Designing a minibinder against a (2Fe-2S)-binding protein from Chitinophagia

What is the target, and how does the starting design sit on it? The target is a (2Fe-2S)-binding protein from Chitinophagia, and the sequence used here may be one domain of it.

Target sequence: MSQLNWKLVTQFPLTLEWPENNLLELEVDGQKFTLGKWKEGYYAFASKCPHASGRMAQGYINPLGQVVCPLHRYSFDMKNGRNTSGEGYFLKTYPLELRDGALFIGFKPFSLF

The binder is a 93-residue minibinder that meets it with three helices.

Starting binder sequence: SPEEEEAIEDFLDKYAYVIDFIDDRLEEDARSGSLSAADVARLRQIRREIQFSISQMLKNGSAEMVAFYDRQNRENLRFIARMMEEVEAAAQQ

Predicted starting complex, target first:
């Protein structure tokens, strides 16, 4: 496992312009992703649903803490990306860390082989 | 085991990235006609095969299945890698 490349998302995550659905599409270092806020936790995952490219930031977080795509309502666990509605899809997730209140996202060096 | 779980997670992460790349290319083509009909067909086929391997890994994942699907997807990944290089080169101009 190679080390993660940690990049600053924001110095003060509570001051982001959070919409009513608590999902934001952001871009850091050229990488787009969705940032979710649920209860006291933050979660990062792919900007597009793996089924039909629905924009995850336009969906919602249901009462079980699962993110739901707006197009076909496929749901995913925000920690591990597994499809919780049973269709066999995987939503890529990214690790997050709070460092002195600032939020960082971990990018893995990519390799196909 | 922890090693097996890591292999499965790495598999899912890698192929999720490939799916996203394919979907980006198909979306760009829909807007601008950037791809040949043969490349579109190839990308759609690769997407189907990769999604099937993801669904099987989620259902009954193991280190043996990682090795099996990585081998089965090898030619598909060579095509994707070449396309990624072409896209990156074009973006630098």
């Amino acid at each position: 496992m190679s080390q993660l490349n940690w990049k600053l998302v924001t110095q003060f995550p509570l001051t982001l312009e959070w919409p009513e659905n608590n999902l934001l599409e952001l871009e850091v270092d050229g990488q787009k992703f969705t940032l979710g806020k649920w209860k006291e936790g933050y979660y990062a995952f792919a900007s597009k649903c793996p089924h039909a490219s629905g924009r995850m930031a336009q969906g919602y977080i249901n009462p079980l803490g699962q993110v739901v795509c707006p197009l076909h309502r496929y749901s995913f666990d925000m920690k591990n990306g597994r499809n919780t509605s049973g269709e066999g899809y995987f939503l890529k997730t990214y690790p997050l860390e709070l460092r002195d209140g600032a939020l960082f996202i971990g990018f893995k060096p990519f390799s196909l082989f | 085991s922890p090693e097996e779980e890591e292999a499965i997670e790495d598999f899912l992460d890698k192929y999720a990235y490939v799916i996203d790349f394919i979907d980006d290319r198909l979306e760009e083509d829909a807007r601008s006609g950037s791809l040949s009909a043969a490349d579109v067909a190839r990308l759609r086929q690769i997407r189907r095969e990769i999604q099937f391997s993801i669904s099987q890994m989620l259902k009954n994942g193991s280190a043996e299945m990682v090795a099996f699907y990585d081998r089965q997807n090898r030619e598909n990944l060579r095509f994707i890698a070449r396309m990624m290089e072409e896209v990156e080169a074009a973006a630098q101009q």

Helix 1 brings acids to the target's lysines: D10 pairs with K108, D13 with K92, and D20 and D24 with K48. Between them, L12 and A16 rest on the target's F90, and Y17 on its F110. On helix 2, Q51 hydrogen-bonds to the backbone of the target's G88 and L58 covers R82, G88, Y89 and F90. On helix 3, L77, R78 and M84 meet the target's L112 and F113. The structures and the outcomes below are all computed, not measured; they are plausible, but nobody has verified them. Each round changes the current lead, which at first is this starting design.

1. How would binding to the target shift if the binder took on K59F, on helix 2? It would probably weaken, and by a large margin, so the starting design remains the current lead. K59 has no lasting contact with the target, and with F59 the model no longer settles on a reliable placement for the binder. The contacts don't explain why.

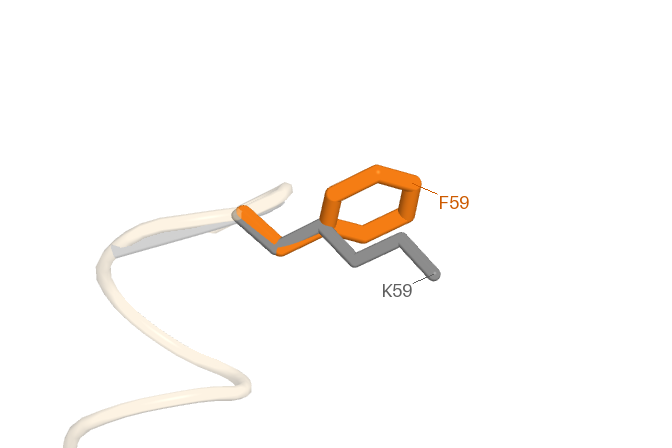
K59F on helix 2, laid onto the earlier design's pose, with the old side chain gray and the new one orange; no target residue is near enough to be drawn in blue. Throughout, dashed lines are the polar contacts of just the one model drawn; the text goes by what most predictions agree on, which may be fewer bonds.

2. If the D13Y variant were made, would it lose grip on the target? No, its predicted grip stays about the same, and the lead is unchanged. D13, on helix 1, forms a salt bridge with the target's K92. Y13 gives that up but lies against F90 and K92 and hydrogen-bonds to T93. Nearby, the binder's D20 swaps its salt bridge with K48 for one with K92. Perhaps the tyrosine's new contacts roughly repay the lost charge pair.

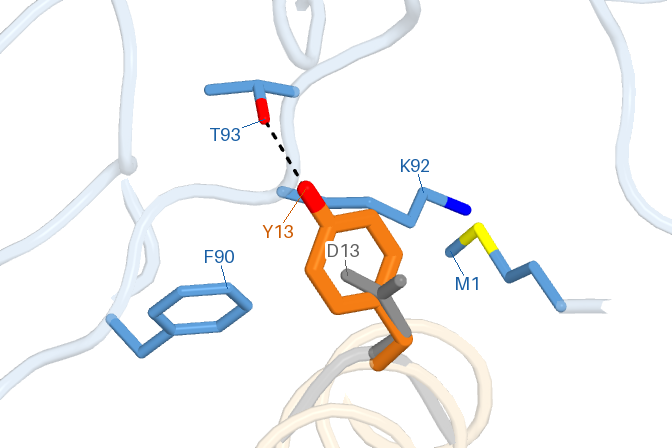
D13Y beside the target's M1, F90, K92 and T93.

3. What's the effect of A16L, L77V and I80V together on binding to the target? Negative, and strongly so by prediction; the lead stands. In the lead, A16 rests on the target's F90, L77 on L112 and F113, and I80 only grazes L112. With all three mutations the predicted pose is no longer dependable, so there are no new contacts to compare. One possibility is that the larger L16 crowds helix 1 against F90, but the round can't separate it from the two valines.

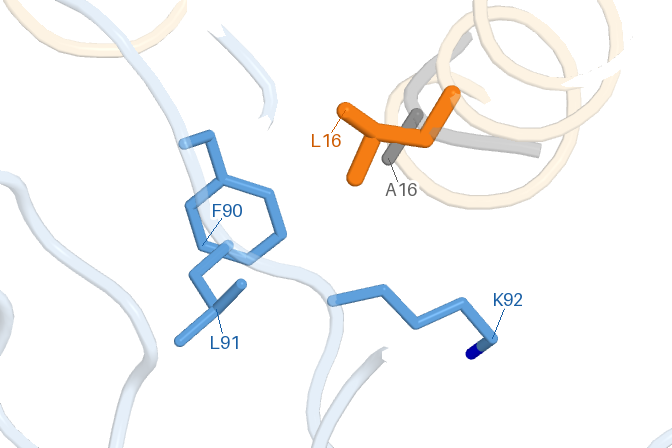
A16L beside the target's F90, L91 and K92.

4. How would binding shift if D13Y returned, this time with D20E and K59F? It would probably strengthen, and this triple variant becomes the current lead. Y13 now lies against the target's K92 and K108, while E20 takes a salt bridge with K92 where D20 had one with K48. F59 still has no steady contact, though the neighbouring S55 gains a hydrogen bond to the backbone of G88. D23 and E27 lose theirs to S53. D13Y alone changed little and K59F alone did badly, so the gain may lie in D20E or in the combination; nothing here isolates it.

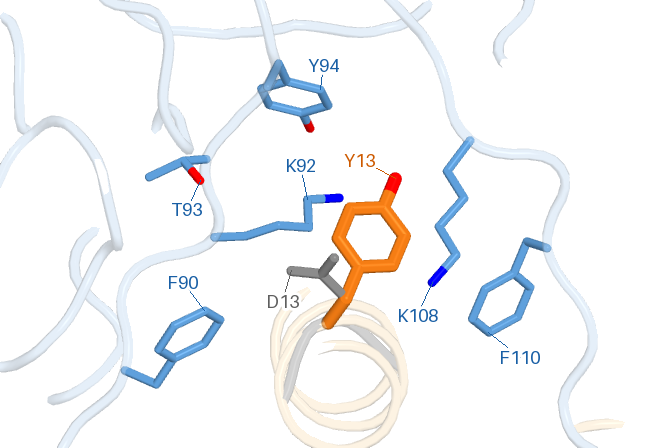
D13Y in the triple variant, beside the target's F90, K92, T93, Y94, K108 and F110.

5. If a variant with Q51L, I80V and M84H were made, would it lose grip on the target? Yes, its grip would be expected to loosen greatly, and the lead is kept. Q51 hydrogen-bonds to the backbone of the target's G88 and lies on Y89; M84 rests on L112, which I80 just reaches. The model finds no trustworthy pose for the variant. Leucine can't make the side-chain hydrogen bond that glutamine makes, which may contribute, but the three mutations can't be told apart.

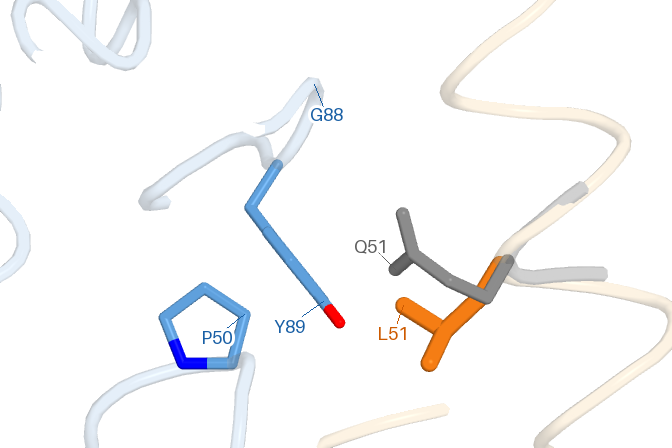
Q51L beside the target's P50, G88 and Y89.

6. What's the effect of L12E with E20Q on binding to the target? Negative, again by a wide predicted margin, so the lead doesn't move. L12 lies on the target's F90, and E20 holds a salt bridge with K92. The pair of mutations puts a charge where there was a greasy side chain and removes a charge that faced a lysine. Both swaps plausibly hurt, but the pose is too uncertain to show how, or which matters more.

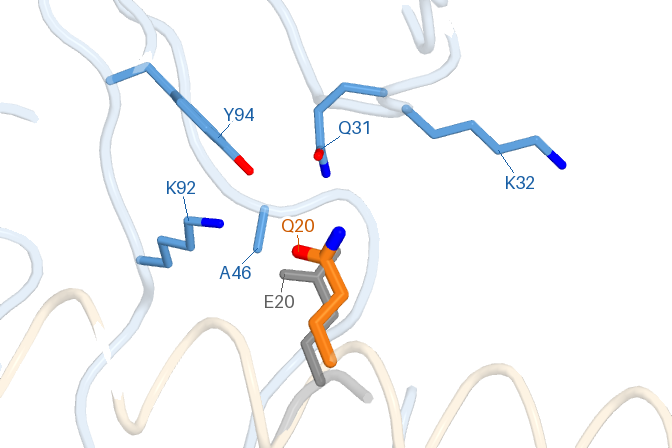
E20Q beside the target's Q31, K32, A46, K92 and Y94.

7. How would binding shift if the binder took on L58A, on helix 2? It would likely weaken, plainly though not drastically, and the lead is retained. L58 covers the target's R82, G88, Y89 and F90. A58 only just reaches R82 and G88, and loses Y89 and F90 altogether. As this is a single mutation, the loss belongs to it, probably because alanine is too small to fill the space.

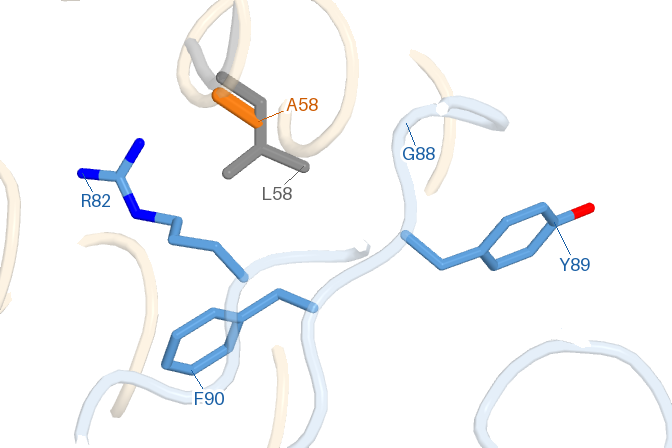
L58A beside the target's R82, G88, Y89 and F90.

8. If R74Y and R78L were made together on helix 3, would the binder lose grip on the target? No, its grip would be expected to tighten, and the double variant becomes the current lead. R74 hardly meets the target's F113, while Y74 lies firmly against it. Position 78 touches F113 before and after, now through leucine. S55 loses its hydrogen bond to the backbone of G88. Two uncharged, more hydrophobic side chains probably suit a phenylalanine better than two arginines, though their shares are unknown.

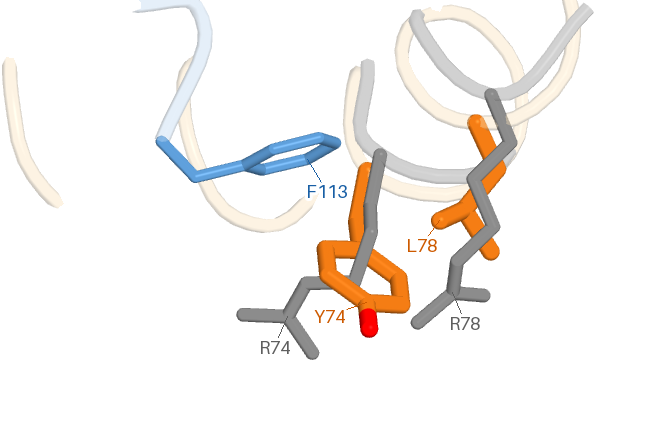
R74Y and R78L beside the target's F113.

9. What's the effect of Q51N on binding to the target? Negative, by a plain predicted margin, and the lead holds. Q51 hydrogen-bonds to the backbone of the target's G88 and rests on Y89. N51 keeps Y89 but loses the hydrogen bond, and F59, which touches G88 in the lead, loses that contact too. Asparagine carries the same amide on a shorter side chain, so it may simply fall short.

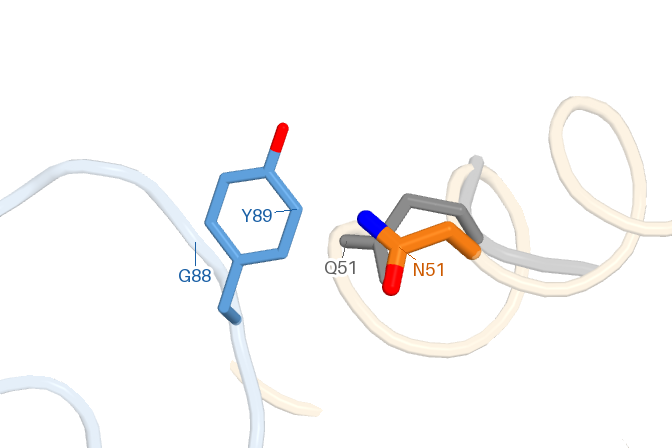
Q51N beside the target's G88 and Y89.

10. How would binding shift with L12Y, L58Y and F59D together? It would probably weaken severely, leaving the lead in place. Y12 stays on the target's F90. Y58 keeps R82, G88 and Y89 and adds hydrogen bonds to the backbone of N83 and Y89, but gives up F90. D59 loses the contact F59 has with G88. Swapping a hydrophobic side chain for a charged one at 59 may be part of the cost, yet these contacts don't account for so large a fall.

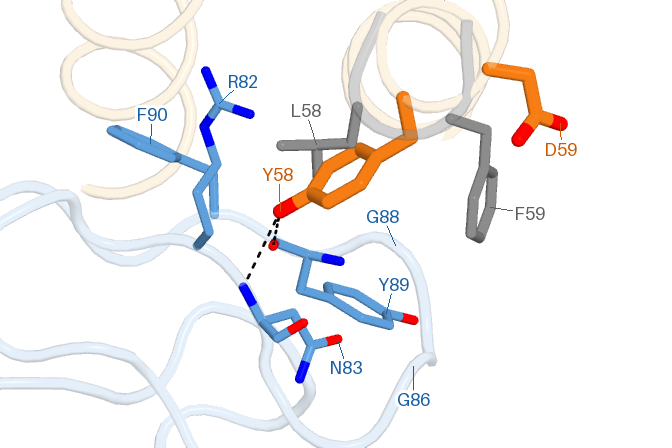
L58Y and F59D beside the target's R82, N83, G86, G88, Y89 and F90.

11. If a variant with A16E, E20R and F59L were made, would it lose grip on the target? Yes, its predicted grip loosens greatly, and the lead stays. E16 keeps the target's F90 but not K92. R20 loses the salt bridge with K92 and lies against K48, though it also hydrogen-bonds to S53. L59 has no lasting contact, where F59 touches G88. Setting a positive arginine beside a positive lysine is a likely problem, but the other two mutations may share the blame.

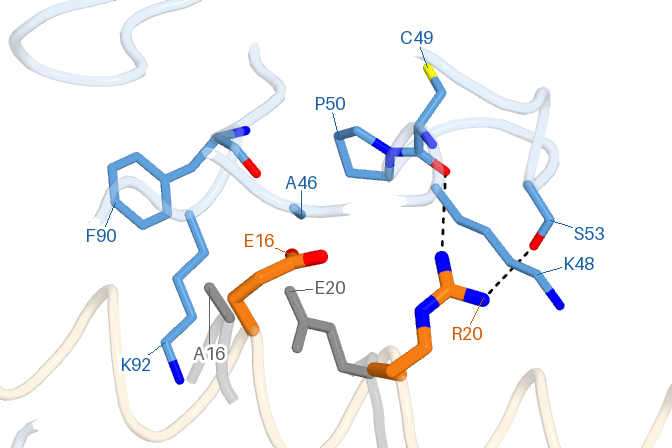
A16E and E20R beside the target's A46, K48, C49, P50, S53, F90 and K92.

12. What's the effect of D10N, Y13W and A16K together on binding to the target? Negative, and heavily so by prediction; the lead is untouched. N10 replaces a salt bridge with the target's K108 by a hydrogen bond. W13 spreads over K92, Y94, F107, K108 and F110, and K16 still touches F90 and K92. Meanwhile L12 leaves F90, E20 loses its salt bridge with K92, and Q51 loses its hydrogen bond to G88. More contact at 13 doesn't rescue the variant; one likely factor is the lost negative charge and added positive charge near lysines.

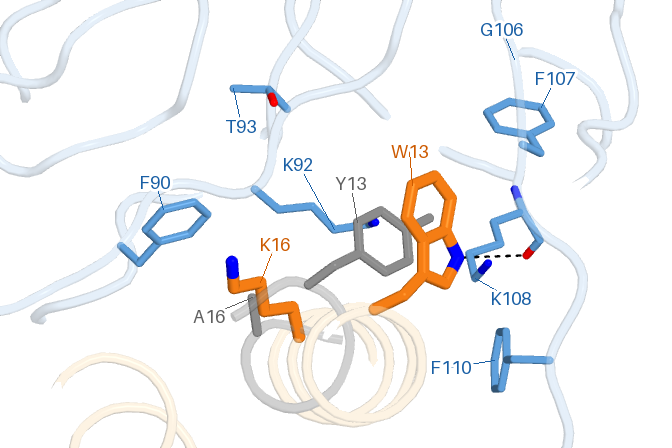
Y13W and A16K beside the target's F90, K92, T93, G106, F107, K108 and F110.

13. How would binding shift if the binder took on D24K and Y74V? It would likely weaken, by a plain margin, so the lead carries on. D24 forms a salt bridge with the target's K48, which K24 can't do, since both are positive. Y74 rests on F113, and the smaller V74 doesn't hold that contact. Either loss could matter, and the round doesn't say which matters more.

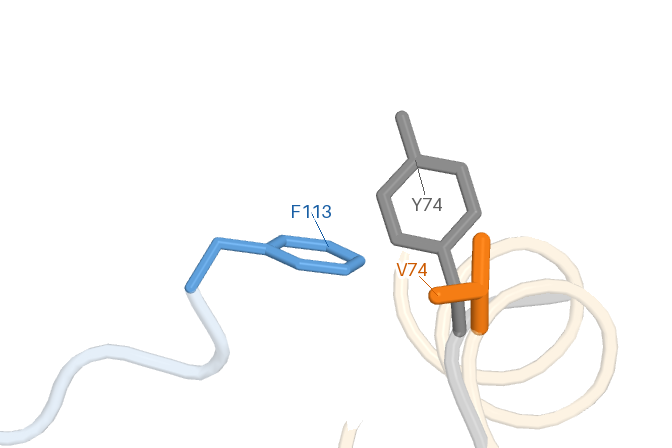
Y74V beside the target's F113.

14. If the Y17D variant were made, would it lose grip on the target? No, its grip would be expected to tighten, and it becomes the current lead. Y17, on helix 1, lies on the target's F110. D17 keeps that contact and adds a salt bridge with K92. Y13 shifts as well, leaving K108 for F90 and T93, with a hydrogen bond to T93, while K14 lets go of F110. The gain comes from this one mutation, probably because an acid suits a lysine-rich surface.

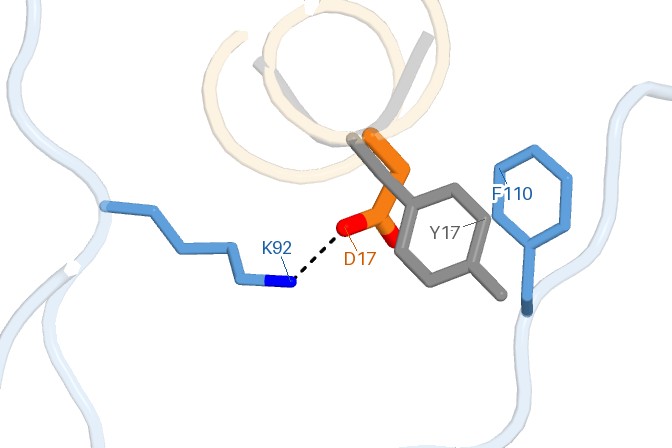
Y17D beside the target's K92 and F110.

15. What's the effect of S32T on binding to the target? Neutral, as far as the model can tell, and the lead is unchanged. Neither S32 nor T32 has a steady contact with the target. The two side chains are alike in polarity and close in size, so little change is unsurprising.

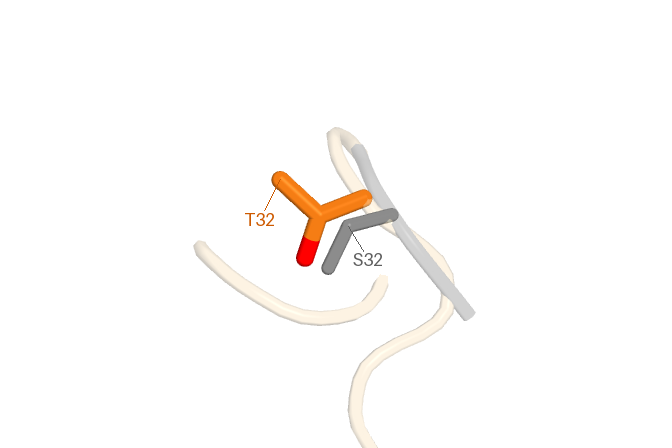
S32T, with no target residue near enough to be drawn.

16. How would binding shift with E20N, Q51V and L58E together? It would probably weaken by a large margin, and the lead survives. E20 has a salt bridge with the target's K92 and a hydrogen bond to Q31; N20 merely brushes K48. V51 keeps Y89 but loses the hydrogen bond to G88. E58 gains a salt bridge with R82 and stays on G88, but leaves Y89 and F90. The lost charge pair and lost hydrophobic cover probably outweigh the new salt bridge, though the three can't be separated.

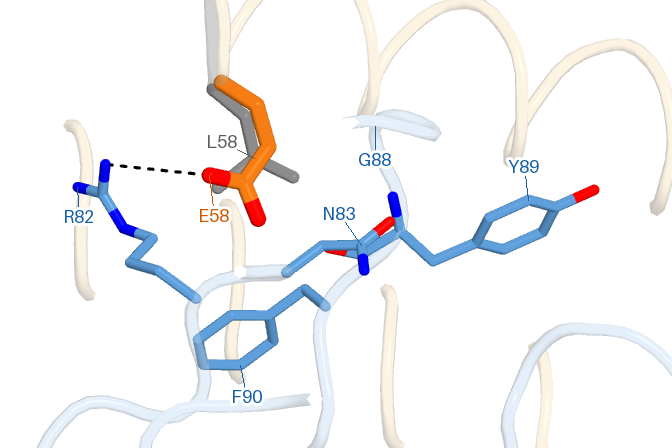
L58E beside the target's R82, N83, G88, Y89 and F90.

Which design comes out best? It is the Y17D variant from round 14, which also carries D13Y, D20E, K59F, R74Y and R78L, and is predicted to bind far better than the start.

Final binder sequence: SPEEEEAIEDFLYKYADVIEFIDDRLEEDARSGSLSAADVARLRQIRREIQFSISQMLFNGSAEMVAFYDRQNYENLLFIARMMEEVEAAAQQ

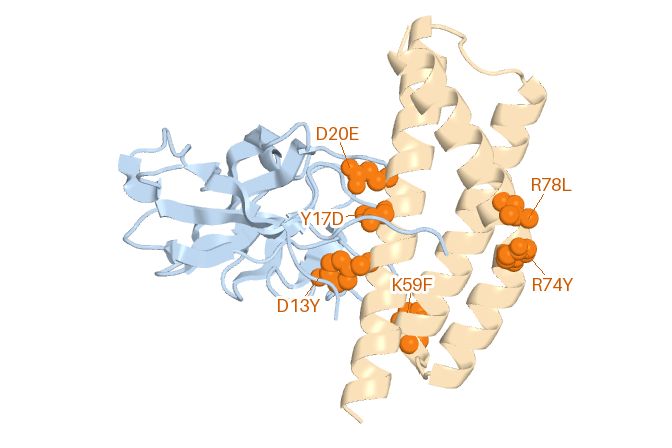
The whole final complex, with the target pale blue, the binder pale orange and the side chains that differ from the start shown as orange spheres.

What does this target want from a binder? The predictions favor acids on helix 1 facing its lysines: D10 toward K108, D17 and E20 toward K92, and D24 toward K48. Y17D is the clearest support, being a single mutation. Every replacement of E20 by a neutral or positive residue goes with a large predicted loss, but always in company. Between the acids, the surface around F90 favors L12 and a small A16; leucine, glutamate and lysine at 16 all appear in failed combinations, so the case against each is suggestive only. Y13 is well tolerated, and a bigger tryptophan has not been shown to help.

On helix 2, position 58 wants a leucine-sized hydrophobic side chain, since alanine alone costs binding in the model, and position 51 wants glutamine, whose reach to the G88 backbone asparagine doesn't match. F59 is harder to read: poor on the starting design, yet part of every later lead. On helix 3, the target's F113 favors Y74 and L78 over arginines, as a pair, with L77 and M84 covering L112 nearby. What to avoid, on these predictions, is positive charge beside the lysines, charge in place of L12 or L58, and the assumption that more contacts must mean a better binder.